# Editing a minibinder against thioredoxin domain-containing protein 17

The target was thioredoxin domain-containing protein 17 from Pancrustacea. The site lay toward the C-terminal end of the sequence shown and spanned loop, strand and helix.

Target sequence: MAQKFEVSGLDEYKEKLESLSSSGKTIIAMFSGGKDPATGQSWCPDCVVAQPVVDKAVSQASEDFIYVYCSVGGRDFWKDKNCVFRTDPSLKLKSVPTLIKVGTPQRLEEAQCANPKLVEMLFED

Starting binder, 66 residues: SSEEEERAAERARNRRAIPIQQRHLRKARRRLAAAERDDPGDLAIIQYLREYIEDIKRLIAKLRQN

This is the structural model for those sequences.
Amino acid sequence: MAQKFEVSGLDEYKEKLESLSSSGKTIIAMFSGGKDPATGQSWCPDCVVAQPVVDKAVSQASEDFIYVYCSVGGRDFWKDKNCVFRTDPSLKLKSVPTLIKVGTPQRLEEAQCANPKLVEMLFED
Amino acid sequence: SSEEEERAAERARNRRAIPIQQRHLRKARRRLAAAERDDPGDLAIIQYLREYIEDIKRLIAKLRQN
């Protein structure tokens, strides 16, 4: 089972990646709209739909993987064209949800994150 | 100089990364061939794999430029 971490915002994300850099494990990062305090669910409907598919793949992943869930913040923060998640050179996110195999060109965006075959493929060597 | 040493270290890191990306490319190609053979109507998987293969090829080309 993959070790799981939850962070919020770009600074926490970068700090978490740095702390994991010596682990030798493959990091899968999910970027999702932040959770609404009233419902406990992401403000992003596509993120809500994708989450159970991603959770299942994480639960079945080997210990060779680390999973990092990163909140991109509130809806208004994300929708700003200058949002740091959109402009950061290593991320350049276009949408949420996005799944990235860190350090590789492999990403899934939007509806791809709810496709079990694609998500499971992300958790393979 | 220190700058020359850093550039040489980067070239060495890039060269070590190439065999890793070549392995990923071979695996992705095998996976695409299997999907085209066994599941030709699954366009989401096939299109994803074709794009991913092109991304790996671009990364390998970039690593070789240094």

All structures and binding outcomes here were computed, and none was measured. Each candidate was made from the best design so far, called the reference. Edited residues always belong to the binder.

## 1. Asp55Tyr + Ile56Tyr

In the binder's second helix, Asp55 rested against target Pro105 and Ile56 grazed it. For this variant, predicted affinity fell far below that of the reference. It could not be placed reliably, perhaps because adjacent tyrosines crowded the proline's loop.

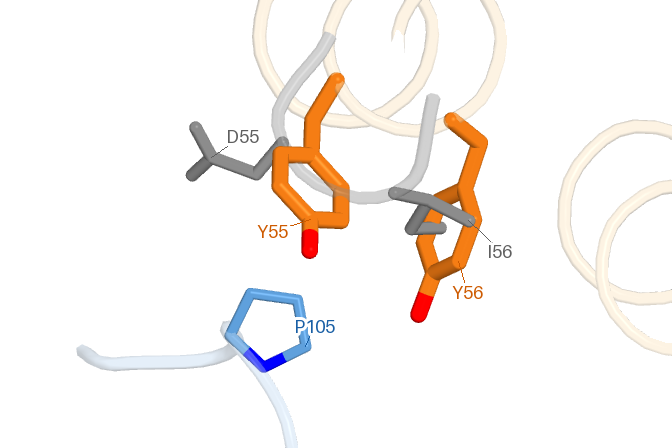
Asp55Tyr + Ile56Tyr beside target Pro105, with old side chains gray, new ones orange and target residues blue. The close-ups each come from a single predicted structure, whose polar contacts are dashed; a bond that most other predictions lack is treated as absent in the text.

## 2. Asp42Thr + Ile56Thr

Asp42, in the binder's loop, formed a salt bridge with target Lys117, while Ile56 brushed target Pro105. With these edits, the binder was predicted to rank far below the reference. Its position was uncertain. Threonine cannot supply the lost charge, which may have contributed.

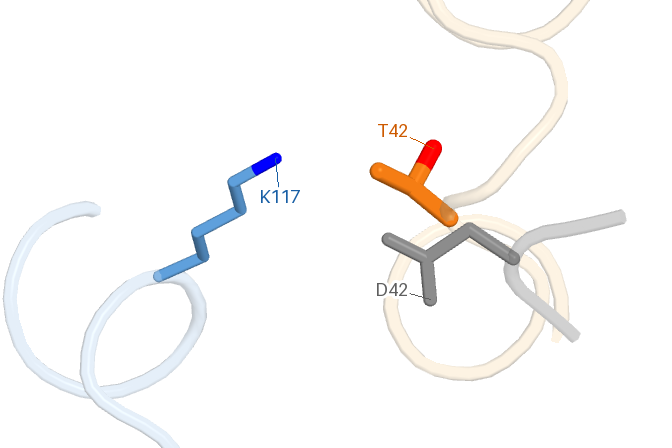
Asp42Thr beside target Lys117.

## 3. Gln21Thr + Tyr52Lys

Gln21 in the first helix had no lasting contact, and Tyr52 in the second lay against target Pro105 and Gln106. Once both edits were introduced, the modelled interaction weakened sharply. No dependable pose emerged. A flexible, charged lysine was probably a poor substitute for the flat ring.

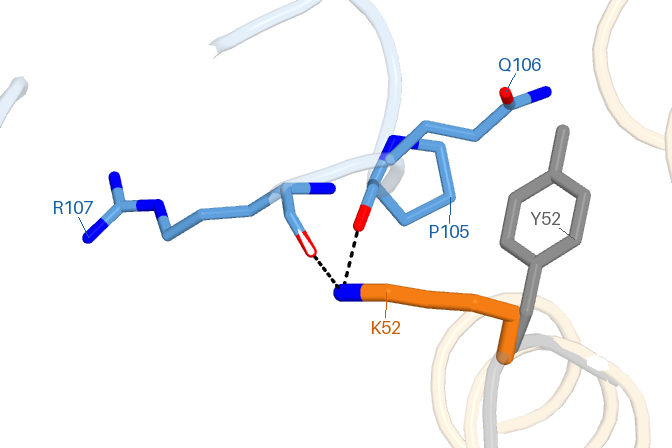
Tyr52Lys with target Pro105, Gln106 and Arg107.

## 4. Lys27Thr + Tyr48Phe

Lys27 in the first helix hydrogen-bonded to the backbone of target Asp125. Tyr48 in the second hydrogen-bonded to target Gln106 and covered Leu108, Leu118 and Met121. For this variant, computed affinity fell relative to the reference.

Phe48 kept the hydrophobic contacts and touched Gln106 without bonding to it, while Thr27 made no consistent contact. Either lost hydrogen bond could explain the decline.

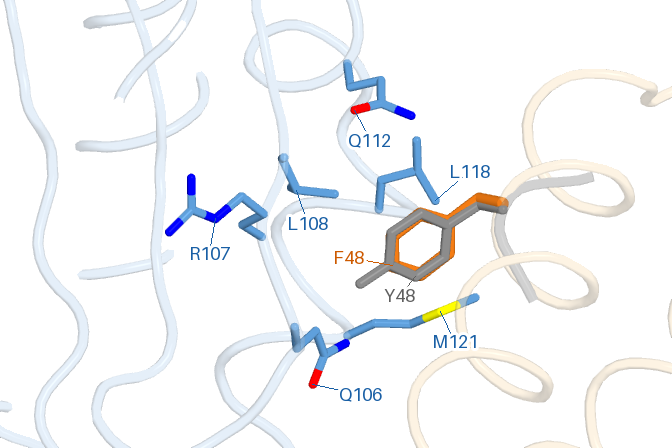
Tyr48Phe among target Gln106, Leu108, Leu118 and Met121.

## 5. Arg31Leu + Asp39Tyr

Arg31 in the first helix leaned on target Met121 and paired with Glu124. Asp39 in the binder's loop paired with target Lys117. With these edits, the binder was expected to rank below the reference. Its placement was unresolved, but neither replacement can form a salt bridge, a plausible cost.

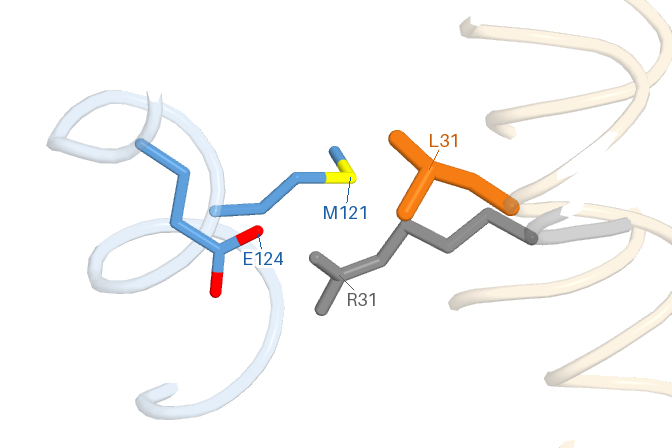
Arg31Leu near target Met121 and Glu124.

## 6. Asp42Ser + Tyr48Glu + Ile56Met

Asp42 paired with target Lys117, Tyr48 spanned target Gln106 and the hydrophobic patch of Leu108, Leu118 and Met121, and Ile56 skimmed target Pro105. Once these edits were made, the predicted interaction weakened greatly. The new contacts could not be established. Putting a carboxylate against that patch was probably costly, as was losing the loop charge.

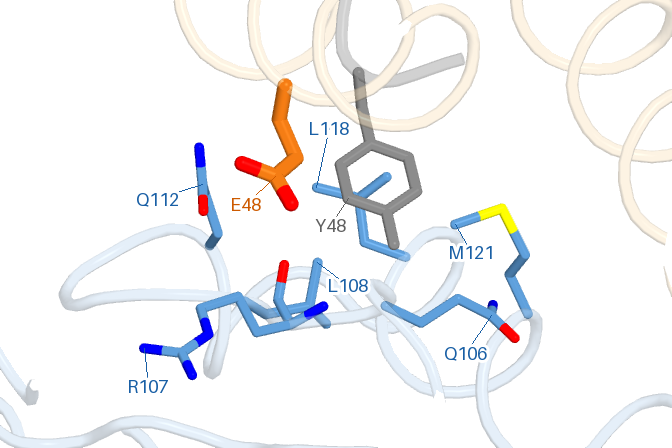
Tyr48Glu facing target Gln106, Leu108, Leu118 and Met121.

## 7. Arg31Val + Tyr52Thr

Arg31 reached target Met121 and Glu124, and Tyr52 met target Pro105 and Gln106. For this variant, predicted affinity dropped steeply from the reference. No trustworthy pose was found. The short, branched replacements likely could not reach the same partners.

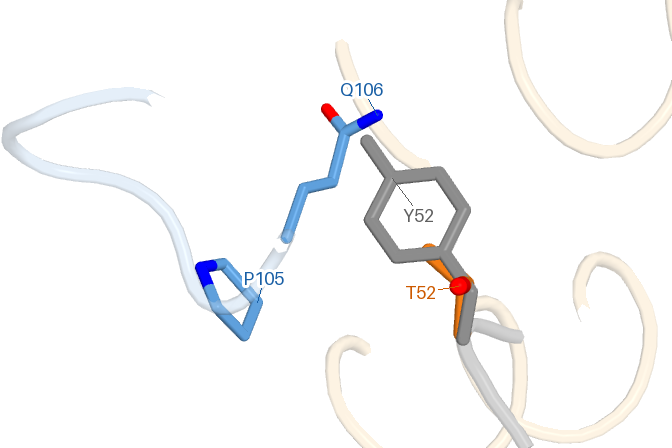
Tyr52Thr beside target Pro105 and Gln106.

## 8. Asp39Trp + Asp42Trp

Both loop aspartates formed salt bridges with target Lys117. With the tryptophans, the binder ranked far below the reference in predicted binding. Its docking was uncertain. The edits removed the lysine's acidic partners and added considerable bulk, and either effect could have hurt.

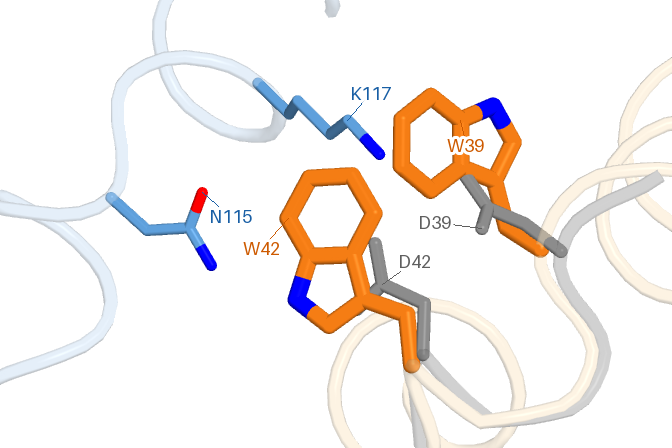
Asp39Trp + Asp42Trp laid onto the reference's pose, near target Asn115 and Lys117.

## 9. Asp39Arg + Tyr52Trp

Asp39 paired with target Lys117, and Tyr52 sat against target Pro105 and Gln106. Once both were replaced, the computed interaction became much weaker. The binder had no well-defined placement. Arginine may have repelled the lysine, and the effect of the larger ring could not be separated from that.

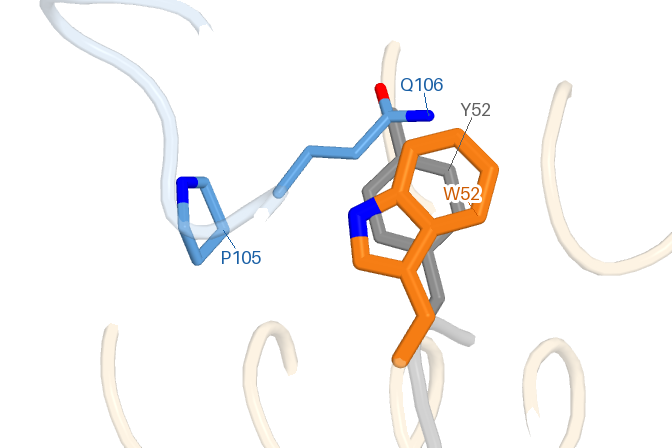
Tyr52Trp with target Pro105 and Gln106.

## 10. Gln21Asn + Glu51Gly

Neither Gln21 in the first helix nor Glu51 in the second touched the target consistently. For this variant, predicted affinity rose, and it became the reference with both edits carried forward. Asn21 just reached target Pro105, while Gly51 made no lasting contact. The contacts did not explain the gain.

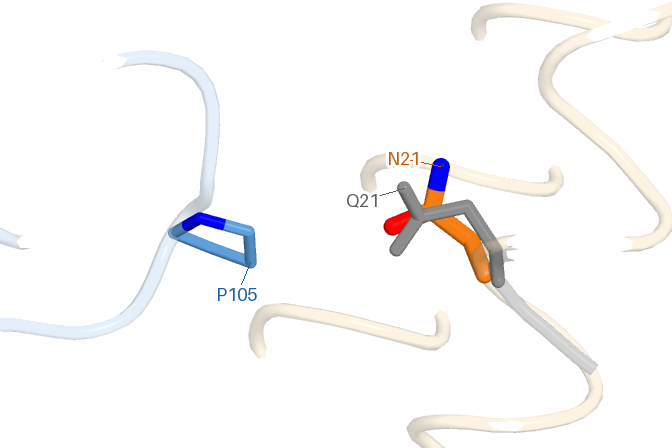
Gln21Asn near target Pro105.

## 11. Asp42Ser + Ala44Leu + Tyr48Arg

Asp42 paired with target Lys117, Ala44 in the second helix grazed target Asn115 and Leu118, and Tyr48 engaged target Gln106 and the hydrophobic patch. With these edits, the binder was predicted to rank far below the reference. Its pose was unreliable. As in candidate 6, a charge at position 48 came with the loss of Asp42, so either could have been responsible.

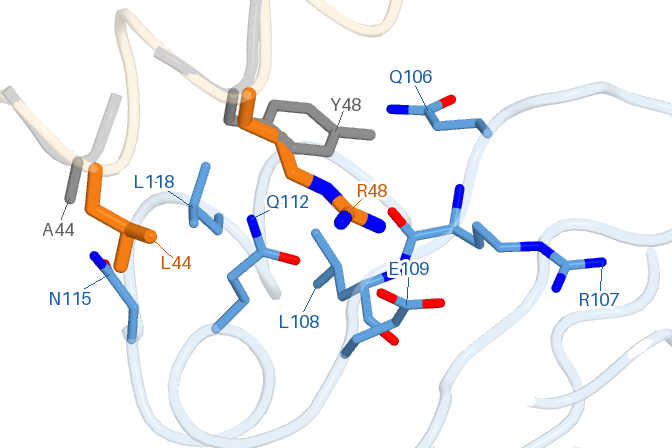
Ala44Leu + Tyr48Arg laid onto the reference's pose, with target Gln106, Leu108, Asn115 and Leu118.

## 12. Arg31Tyr + Ala44Leu + Leu49Ile

Arg31 paired with target Glu124 and, like Leu49 in the second helix, pressed on target Met121. Ala44 lightly touched target Asn115 and Leu118. Once the edits were introduced, the modelled interaction weakened greatly.

Tyr31 and Ile49 still met Met121, but Tyr31 held Glu124 through packing and a hydrogen bond in place of the salt bridge. Leu44 only brushed Asn115. Binder Tyr48 switched its hydrogen bond from target Gln106 to the Arg107 backbone, and binder Lys27 gained packing against target Asp125. The lost charge pair and a shifted fit may have outweighed the new contacts.

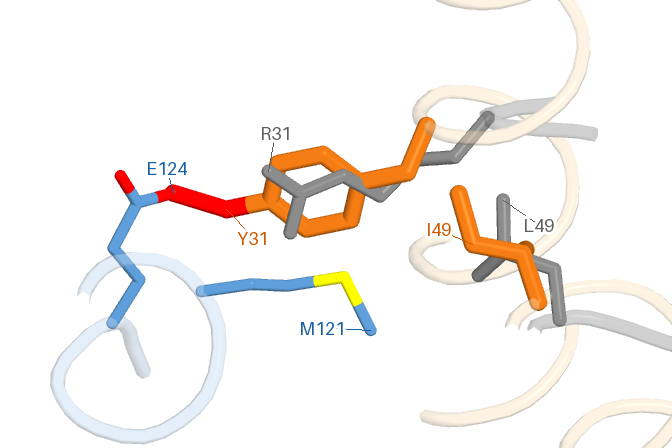
Arg31Tyr + Leu49Ile with target Met121 and Glu124.

## 13. Ile45Leu + Gln47Arg

In the second helix, Ile45 lay against target Lys117 and Leu118, while Gln47 had no regular partner. For this variant, computed affinity stayed about level, and the reference was retained. Leu45 kept Lys117 and exchanged Leu118 for target Met121, while Arg47 stayed unengaged. One hydrophobic contact apparently stood in for another.

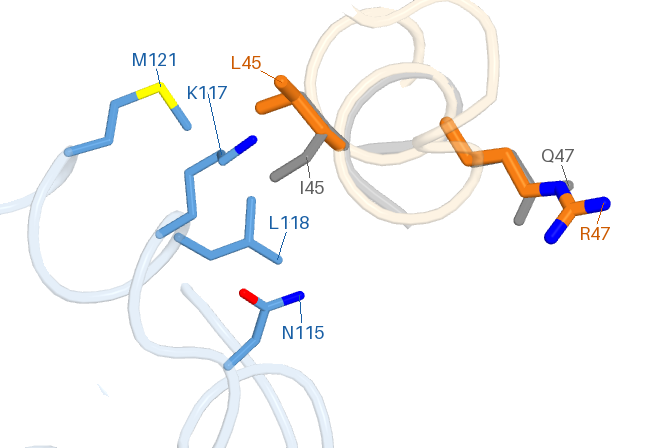
Ile45Leu + Gln47Arg with target Lys117, Leu118 and Met121.

## 14. Asp42Trp + Tyr48Gln

Asp42 paired with target Lys117, and Tyr48 contacted target Gln106 and the hydrophobic patch. With these edits, the binder was expected to rank far below the reference. No clear binding geometry emerged. Glutamine can form hydrogen bonds but lacks a broad nonpolar face, which probably compounded the lost salt bridge.

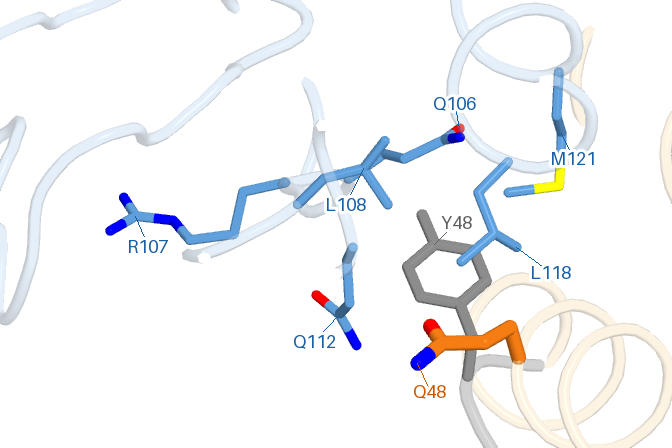
Tyr48Gln among target Gln106, Leu108, Leu118 and Met121.

## 15. Ile45Val + Tyr52Phe

Ile45 touched target Lys117 and Leu118, and Tyr52 touched target Pro105 and Gln106. Once both edits were made, the predicted interaction persisted about unchanged, and the reference stayed. Val45 and Phe52 kept the same partners, suggesting that the ring at position 52 mattered more than its hydroxyl in this design.

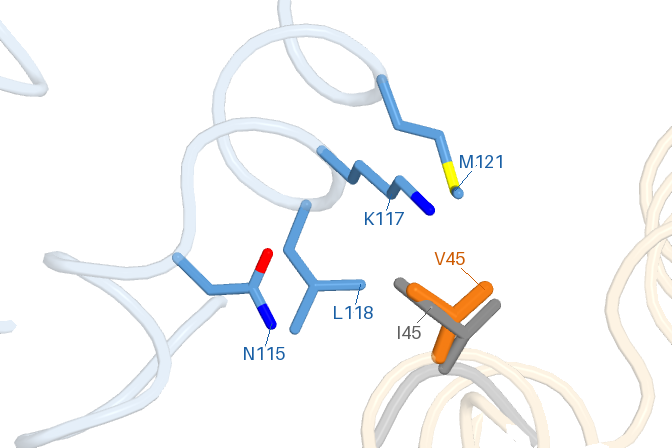
Ile45Val beside target Lys117 and Leu118.

## 16. Ile45Val + Asp55Ser

Ile45 rested on target Lys117 and Leu118, while Asp55 only skimmed target Pro105 in this reference. For this variant, predicted affinity rose, and both edits passed into the new reference.

Val45 retained only Lys117, and Ser55 still skimmed Pro105, so the contacts offered no clear explanation. The level result with Val45 in candidate 15 hinted that the small, neutral serine helped, but neither edit was tested alone.

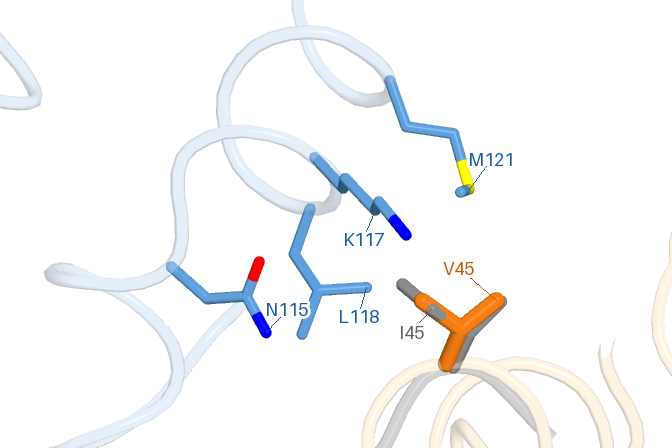
Ile45Val with target Asn115, Lys117, Leu118 and Met121.

## 17. His24Asp + Leu59Tyr + Lys62Phe

Leu59, late in the second helix, leaned on target Pro105. His24 in the first helix and Lys62 in the second had no stable contacts. With these edits, the binder was predicted to rank above the reference, and all three were kept.

Tyr59 lay against Pro105, while Asp24 and Phe62 remained without partners. Binder Ile56 now settled onto Pro105, and binder Tyr52 left the proline and gained a hydrogen bond to target Gln106. Aromatic rings often sit well against proline, so Tyr59 may have encouraged this rearrangement, although its effect was not isolated.

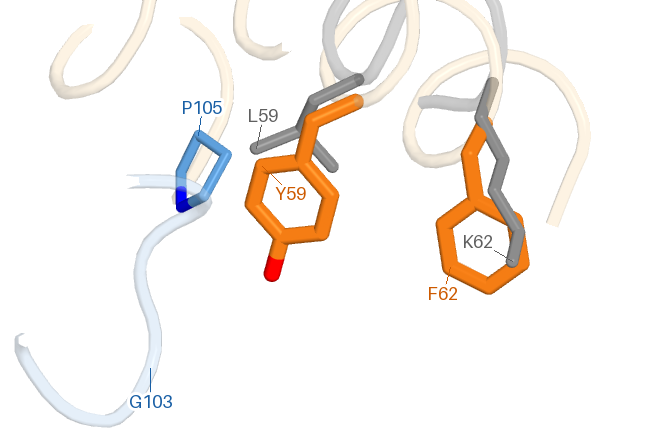
Leu59Tyr + Lys62Phe with target Gly103 and Pro105.

## The final design

Candidate 17 was the best overall and ranked far above the start in predicted binding. It carried Gln21Asn + His24Asp + Ile45Val + Glu51Gly + Asp55Ser + Leu59Tyr + Lys62Phe, and its interface was modelled with confidence.

Final sequence: SSEEEERAAERARNRRAIPINQRDLRKARRRLAAAERDDPGDLAVIQYLRGYIESIKRYIAFLRQN

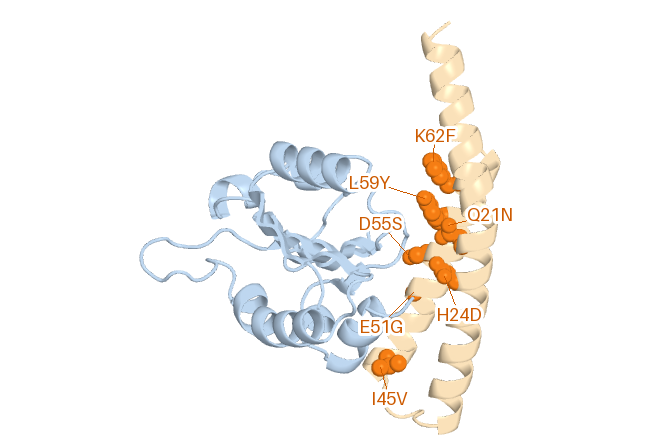
The final complex, with the target pale blue, the binder pale orange and side chains that differ from the start as orange spheres.

## What this target wants from a binder

The predictions favored tyrosine at binder position 48, covering target Leu108, Leu118 and Met121 while hydrogen-bonding to Gln106. They also favored a ring at 52 beside Gln106. Phenylalanine was tolerated there earlier, though the final tyrosine made a hydrogen bond. Binder Ile56 and Tyr59 supplied the surface against target Pro105, with a small serine nearby at 55. Position 45 accepted isoleucine, leucine or valine.

Around this core, the favored designs kept binder Asp39 and Asp42 opposite target Lys117, Arg31 opposite target Glu124 and Met121, and Lys27 at the backbone of target Asp125.

The predictions disfavored candidates that removed those salt bridges, replaced the rings at 48 or 52 with charged or nonaromatic polar side chains, or put tyrosines at both 55 and 56. Every candidate combined edits, so these preferences for individual positions remain inferences.